Substitutions in a minibinder against a DUF3828 protein

The target is a DUF3828 domain-containing protein from Weeksellaceae.

Target sequence: MLKKVLLLPALLLLFTNCKKEDPSKKSIIQNTATESHTTVPAQKSKDNAQMETVKTFLKWYKNNENKLYGFNTVKGGSQTETETPVNYYVDFDEVEKEIKFLKNSDLFSQKFLSAYEQRYKDGNENFKQHPANDGPPENFDYDYFFLTQEDYQSDLKDIEAINFNIKPVNDMLCSVEFHLKNCGMTYRYILHKADQWQIDSIENISS

Starting minibinder: MTEEQKEIIKELEEMIAAVGERPNPGYFLLKLRELMAMDEEGKEEARKLYRLYRKERRKYNASQGR

The two are predicted to dock like this:
């Protein structure tokens, strides 16, 4: 009994899908679309900064999903006519490019980026312990940000319809929760304030 | 090969042909693993389709300047 229970949680932590795109700081400048116009006083924007960080990330993700999936972080297998089958492995040069892309968005704390990289390190160790060279590589089925195979993209078509529940912990730490009605998932984002609010962690808290 | 397997294979082939329309591979992999779980014939087909998917993804990324 203990063996079954202990193995399941360990498998979920490391094996979300890879993202491979340069982040665009100009995409983050969504501020020009929401707060710099005449409809909302600039002073009210600081009271909503935590929510705006999460909204900015969702819009950034929607605009950059194609680029994110362009990084080839898992190598090996039989991919083309000229490749011989080799065991799957993580290409950490590609991981570095993906991490730089995320870092350039200014949306993510170093804590988040370090955890993101650690998932690749752990996945690569799993490839060494359980070699495979064909079929989908184990533990890379999930997106790191949505942690699901469900259709979250439908929810991203109307980010302004998402209801956010903001739970400040103190002046530097905040929890932001929201439900995506089409994919059926509920998320908790932990935000930490440095010069600006940044995402420390993402958790799928559904069920 | 069963009719269920043929339907899944067709769906996977359609996603491969439209690889740029769905950047996140999550749903493709879900259906691929369903096919793999059915029998040895399904497993063999799924491995072929996965190789083709990776080839088409790489070709698509190259066409985008990547």
């Amino acid at each position: 009994m203990l063996k079954k229970v202990l193995l399941l949680p360990a498998l979920l932590l490391l094996f979300t899908n890879c993202k491979k795109e340069d982040p665009s700081k100009k995409s983050i400048i969504q501020n020009t679309a929401t707060e710099s116009h005449t409809t909302v006083p600039a002073q009210k924007s600081k009271d909503n900064a935590q929510m705006e960080t999460v909204k900015t990330f969702l819009k950034w993700y929607k605009n950059n999903e194609n680029k994110l999936y362009g990084f080839n972080t898992v190598k090996g297998g039989s991919q083309t006519e000229t490749e011989t089958p080799v065991n799957y492995y993580v290409d950490f040069d590609e991981v570095e490019k993906e991490i730089k892309f995320l870092k350039n968005s200014d949306l993510f704390s170093q804590k988040f980026l370090s955890a993101y990289e650690q998932r690749y390190k752990d996945g690569n160790e799993n490839f060494k312990q359980h070699p495979a060279n064909d079929g989908p590589p184990e533990n890379f089925d999930y997106d790191y940000f949505f942690l699901t195979q469900e259709d979250y993209q439908s929810d991203l078509k109307d980010i302004e319809a998402i209801n956010f529940n903001i739970k400040p912990v103190n002046d530097m730490l905040c929890s932001v929760e929201f439900h995506l009605k089409n994919c059926g998932m509920t998320y908790r984002y932990i935000l930490h304030k440095a010069d600006q609010w940044q995402i420390d962690s993402i958790e799928n808290i559904s069920s | 090969m069963t009719e269920e397997q043929k339907e899944i294979i067709k769906e996977l082939e359609e996603m491969i042909a439209a690889v740029g329309e769905r950047p996140n591979p999550g749903y493709f992999l879900l259906k691929l693993r369903e096919l793999m779980a059915m029998d040895e014939e399904g497993k063999e087909e799924a491995r072929k389709l996965y190789r083709l998917y990776r080839k088409e993804r790489r070709k698509y990324n190259a066409s985008q300047g990547r």

All structures and changes in binding described here are computed predictions, and none has been checked by experiment.

The first mutant is N24H/R33L. In the starting binder, loop residue N24 hydrogen-bonds to and rests against target Y69 and Y152. R33, in helix 2, forms salt bridges with target E138 and D141 and hydrogen bonds to the backbone of P136 and P137. The pair is predicted to be severely damaging, so the starting design remains the parent. No reliable bound structure emerges. Losing two sets of polar contacts is a plausible cause, but their shares cannot be separated.

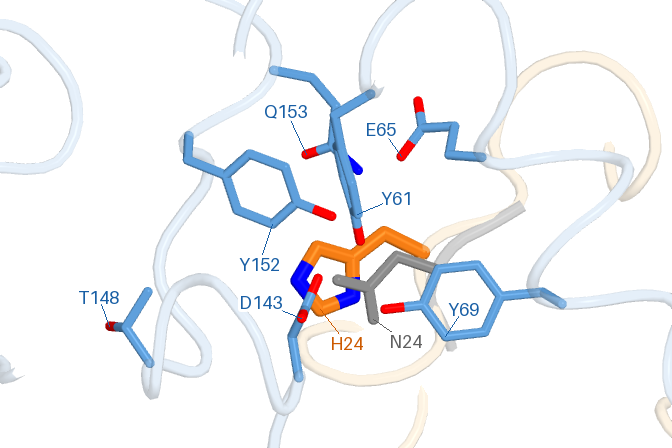
N24H near target Y69 and Y152, with the old side chain gray, the new one orange and target residues blue. The close-ups each come from a single predicted structure, whose polar contacts are dashed; the text counts only contacts that most of the models share.

R54K changes a helix 3 arginine that hydrogen-bonds to the backbone of target G76 and lies against Q79. The mutant ranks far lower, and its placement on the target is uncertain. Lysine keeps the charge, which suggests that the site depends on arginine's reach or its branched hydrogen-bonding group.

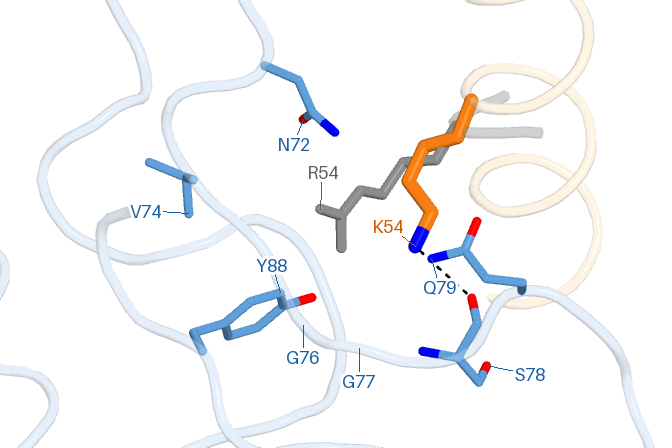
R54K beside target G76, G77, S78 and Q79.

L29H replaces a helix 2 leucine that rests against target D141. It is expected to enhance affinity and becomes the parent. Histidine hydrogen-bonds to D141 and also contacts target P136, so a polar ring probably suits this spot between an acid and a proline better than a hydrocarbon does. Elsewhere, binder R47 gains a salt bridge with target D134, while binder R33 loses its bond to the target P137 backbone.

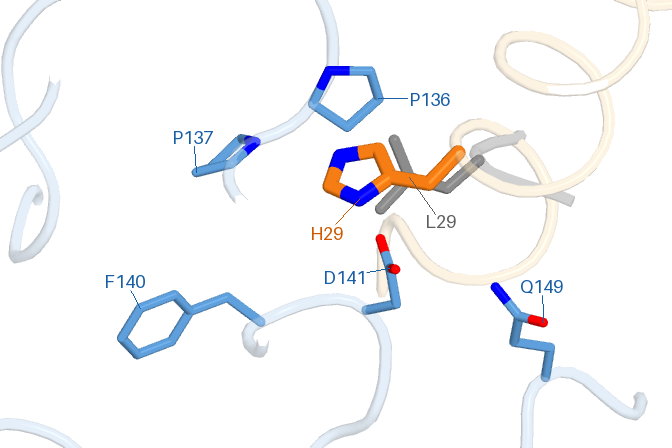
L29H with target P136, P137 and D141.

In P23F/L30R, the outgoing loop proline sits against target E65, N66 and Y69, and the helix 2 leucine against target Q149. The result is a large predicted loss. F23 gives up the proline's packing and makes a backbone hydrogen bond to target Q153, while R30 still meets Q149. Binder N24 loses its packing against target Y69 and its bond to Y152. A disturbed loop may be responsible, though neither substitution is tested alone.

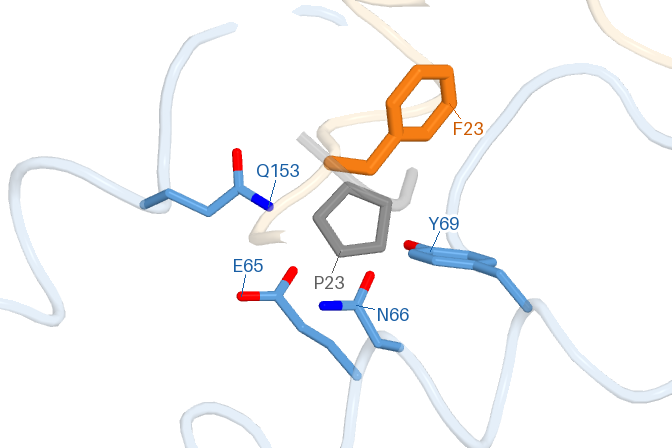
P23F among target E65, N66, Y69 and Q153.

R66Q alters the binder's last residue, which only grazes target K67. This mutant is superior by the score and is carried forward with L29H. Glutamine settles against K67 and hydrogen-bonds to the backbone of target N66. A neutral amide is probably easier to place beside a lysine than another positive charge.

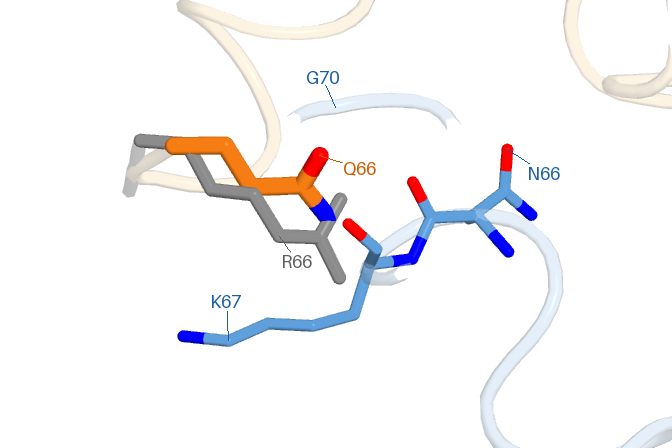
R66Q next to target N66, K67 and G70.

P23F/N24R changes adjacent loop residues, the proline lying against target E65, N66 and Y69 and the asparagine bonded to Y69 and Y152. It is expected to reduce affinity. F23 contacts target Y69 and bonds through its backbone to Q153, while R24 turns to target D151 and the Q149 backbone. Binder R22 gains a salt bridge with D151 but loses its bonds to the target backbone and approaches the like charge of target K157. The new contacts apparently do not repay those lost.

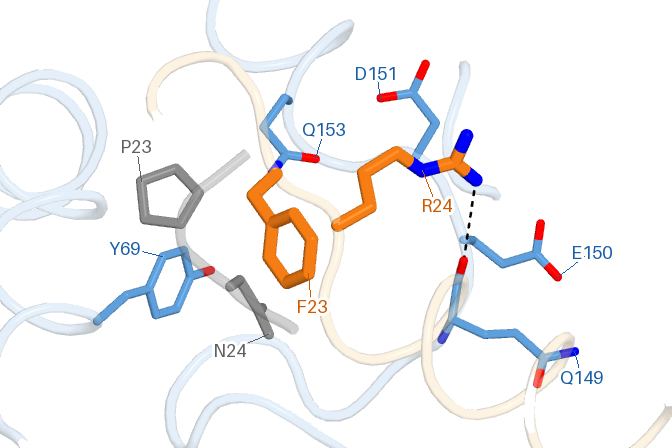
P23F/N24R near target Y69, Q149, D151 and Q153, with the old binder laid onto the new pose.

N24Y/G26N again replaces the asparagine that engages target Y69 and Y152, along with a helix 2 glycine whose backbone bonds to target Q149. The mutant ranks far below the parent. It has no dependable pose to interpret, though two larger side chains so close together may crowd the interface.

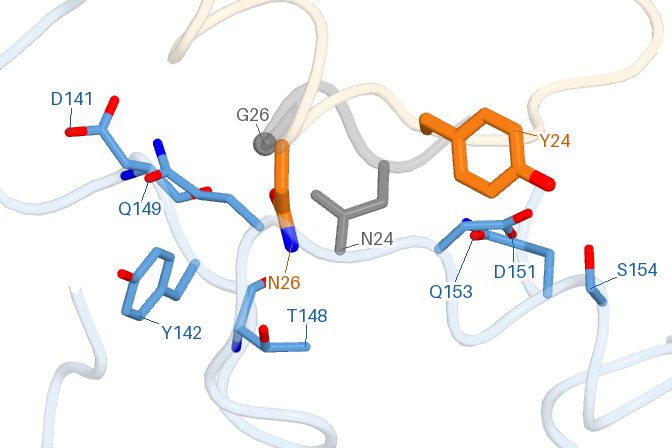
N24Y/G26N laid onto the parent's pose, near target D141, Y142, Q149 and Q153.

G26I changes only that glycine, with its backbone bond to target Q149. The predicted loss is large. Isoleucine contacts target D141, Y142 and D143, but binder R22 loses its hold on target Q149, E150 and D151. Having no side chain at position 26 probably allows a close approach that added bulk disrupts, even when the bulk finds contacts of its own.

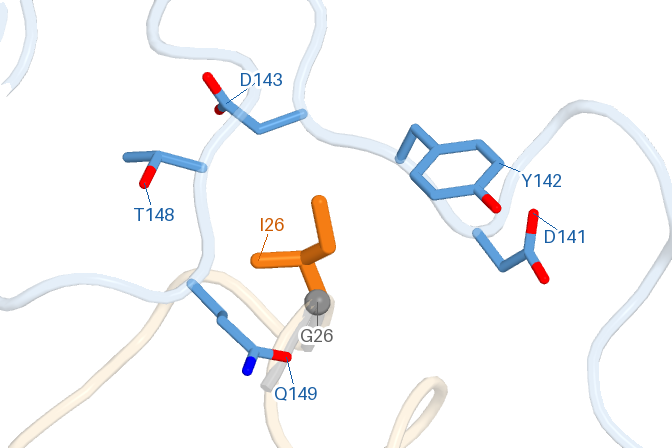
G26I with target D141, Y142, D143 and Q149.

G20P/R58E replaces a loop glycine in faint contact with target N66 and a helix 3 arginine hydrogen-bonded to target Q79. The pair is predicted to be advantageous, and both substitutions join the parent. The P20 backbone bonds to N66, whereas E58 only brushes target N72. Binder R22 leaves target Q149, E150 and D151 for a hydrogen bond to Y61, a salt bridge with E65 and packing against Y69. Proline may steady a favorable loop shape, but its effect cannot be separated from that of the charge reversal.

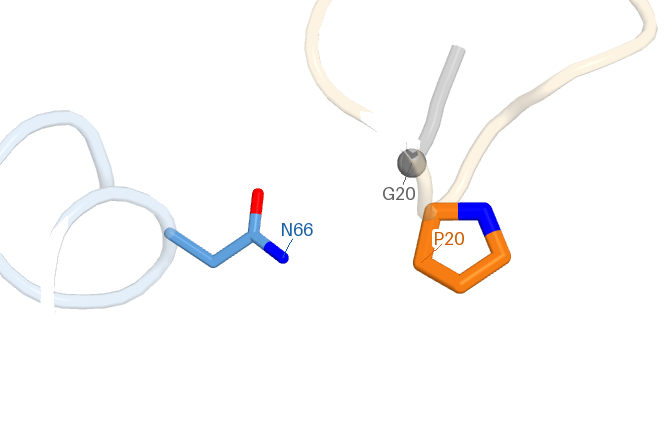
G20P beside target N66.

M36S/R54N shortens a helix 2 methionine lying over target D134 and G135 and the arginine bonded to the target G76 backbone. It is far inferior by the score. Neither new residue keeps a stable contact, presumably because both fall short of the target. This agrees with R54K, although the methionine may matter too.

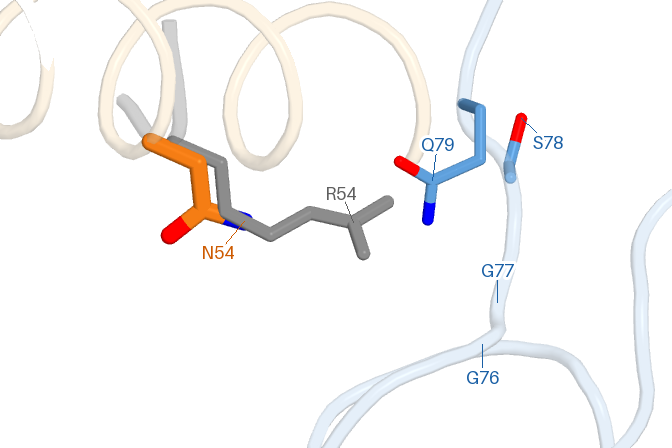
R54N with target G76, G77, S78 and Q79.

Next comes N24R/L30Q. In the present parent, N24 bonds to the backbone of target Q149 and E150, lies against Q149 and Y152, and uses its own backbone to bond to Q153. Binder L30 touches target L7. The mutant is expected to reduce affinity sharply. R24 keeps the Q149 backbone bond and meets target D151, and Q30 also bonds to Q149. However, binder R22 loses its contacts with target Y61, E65 and Y69, a rearrangement that may account for the loss.

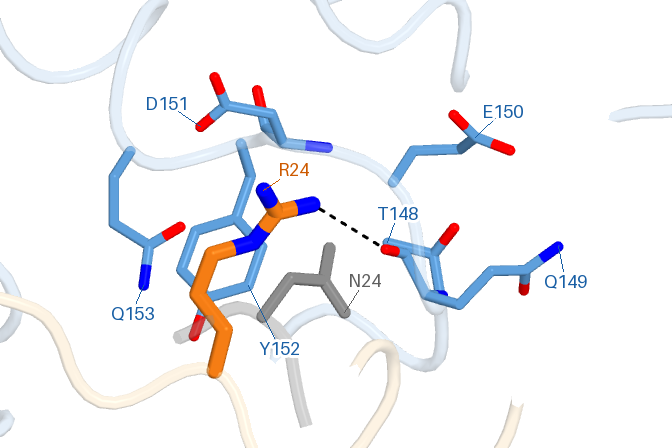
N24R among target Q149, E150, D151, Y152 and Q153.

R51K acts on a helix 3 arginine that hydrogen-bonds to target S78 and stretches along S78, Q79, T80 and E81. The mutant ranks lower. Of those contacts, lysine retains only the packing against S78. As at binder position 54, positive charge alone seems insufficient, and arginine's broad, flat end probably covers this target loop better.

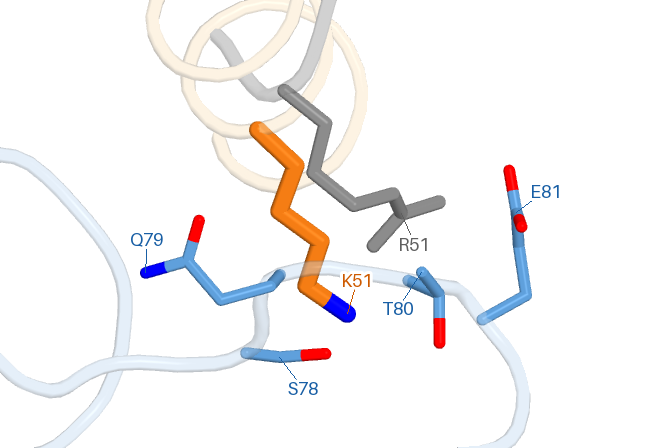
R51K alongside target S78, Q79, T80 and E81.

N24H, now on its own, replaces the asparagine that engages target Q149, E150, Y152 and Q153. It is predicted to be damaging. Histidine lies against target Y69, Y142 and D143 instead and bonds to the Y142 backbone. Binder P20 loses its bond to target N66, and binder R22 its bonds to target Y61 and Y152. The compact amide appears to position the loop in a way that the larger replacements do not.

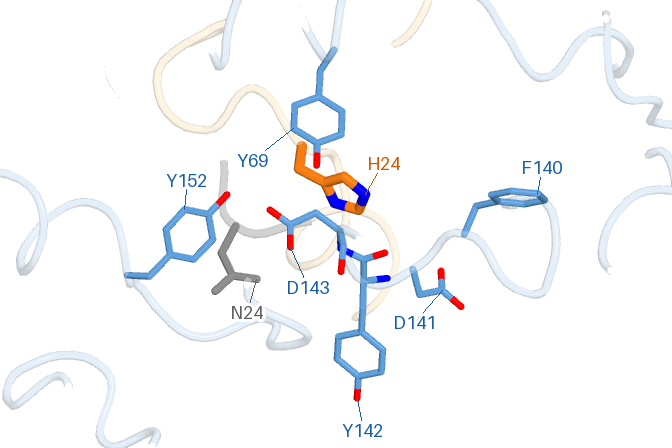
N24H near target Y69, Y142 and D143, with the old binder laid onto the new pose.

G26R replaces the glycine, which in this parent shares a backbone-to-backbone hydrogen bond with target D141. A large predicted loss follows, and the complex cannot be modelled with confidence. The nearby acid evidently does not rescue a positive side chain. As with isoleucine, lack of room is the likely problem.

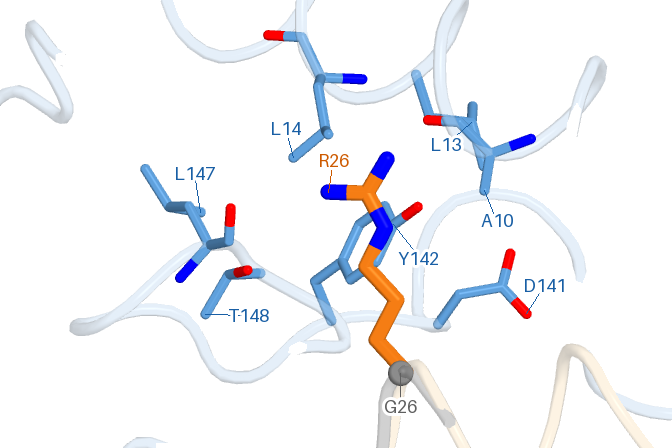
G26R laid onto the parent's pose, near target D141, Y142, L147 and T148.

E7D shortens a helix 1 glutamate that has no lasting contact with the target. It is predicted to be tolerated, with no clear change, and the parent is kept. Aspartate also stays out of contact, as might be expected of a conservative substitution outside the interface.

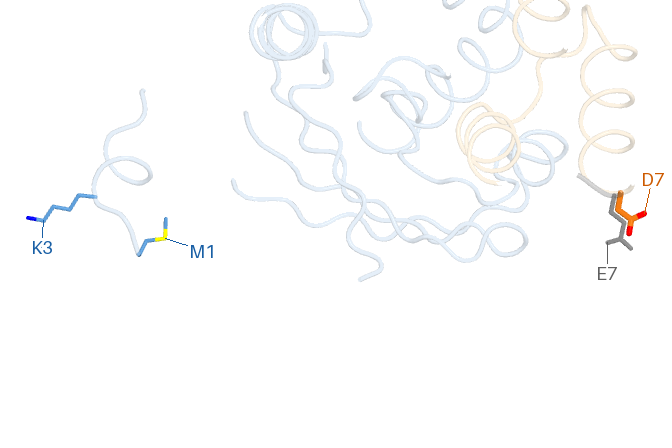
E7D with target M1 and K3.

M36R/R51N changes the methionine covering target D134 and G135 and the arginine running along target S78 to E81. The mutant ranks much lower and yields no trustworthy pose. Asparagine probably cannot span the target loop, in keeping with R51K, but the contribution of M36R is unknown.

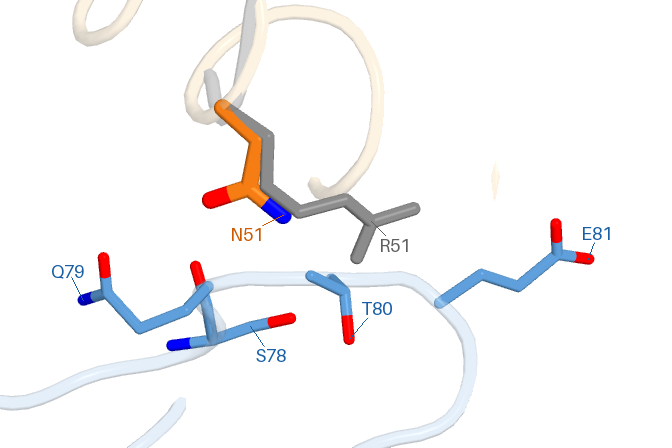
R51N laid onto the parent's pose, beside target S78, Q79, T80 and E81.

K55Q replaces a helix 3 lysine in marginal contact with target Q79. It ranks about level with the parent and is not adopted. Glutamine adds a hydrogen bond to the Q79 backbone, and the contacts do not explain why this brings no predicted gain.

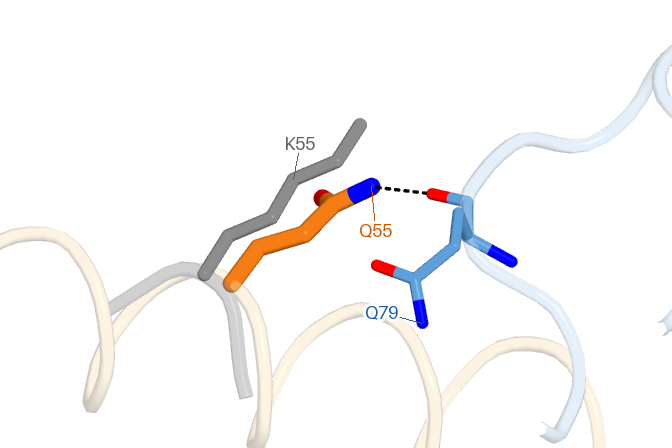
K55Q next to target Q79.

The best design is G20P/L29H/R58E/R66Q, which ranks far above the start and has a confidently predicted interface.

Final sequence: MTEEQKEIIKELEEMIAAVPERPNPGYFHLKLRELMAMDEEGKEEARKLYRLYRKEREKYNASQGQ

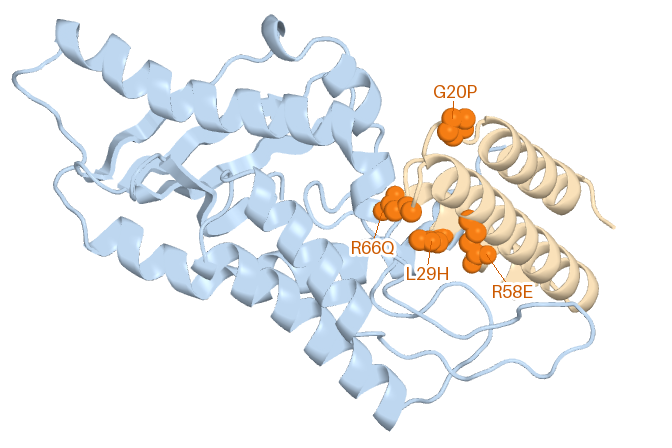
The whole final complex, with the target pale blue, the binder pale orange and side chains that differ from the start as orange spheres.

The predictions favor a binder that fits closely against the target's loops, with hydrogen bonds of the right reach, often to backbone atoms. In the binder loop, they favor asparagine at 24, against target Q149, E150, Y152 and Q153. They also favor a shape that lets binder R22 pair with target E65 and D143 among Y61, Y69 and Y152. Proline at 20 accompanies that shape, although its benefit is seen only together with R58E.

In helix 2, the preferred residues are glycine at 26 and a polar histidine ring at 29, both bonded to the target D141 backbone in the final model. Binder R33 forms a salt bridge with the same acid. Binder L32, M36 and Y50 cover the target stretch from D134 to P137, and binder R47 pairs with D134, though none of these supporting roles is tested by a single substitution. In helix 3, arginine is favored at 51 and 54, facing target G76 to E81. At the binder's end, neutral glutamine is preferred to arginine beside target K67.

The predictions argue against bulk at binder position 26, larger residues at 24 and shorter ones at 51 or 54, even lysine. They also disfavor gaining a local contact at the cost of the hydrogen bonds around binder R22 and N24.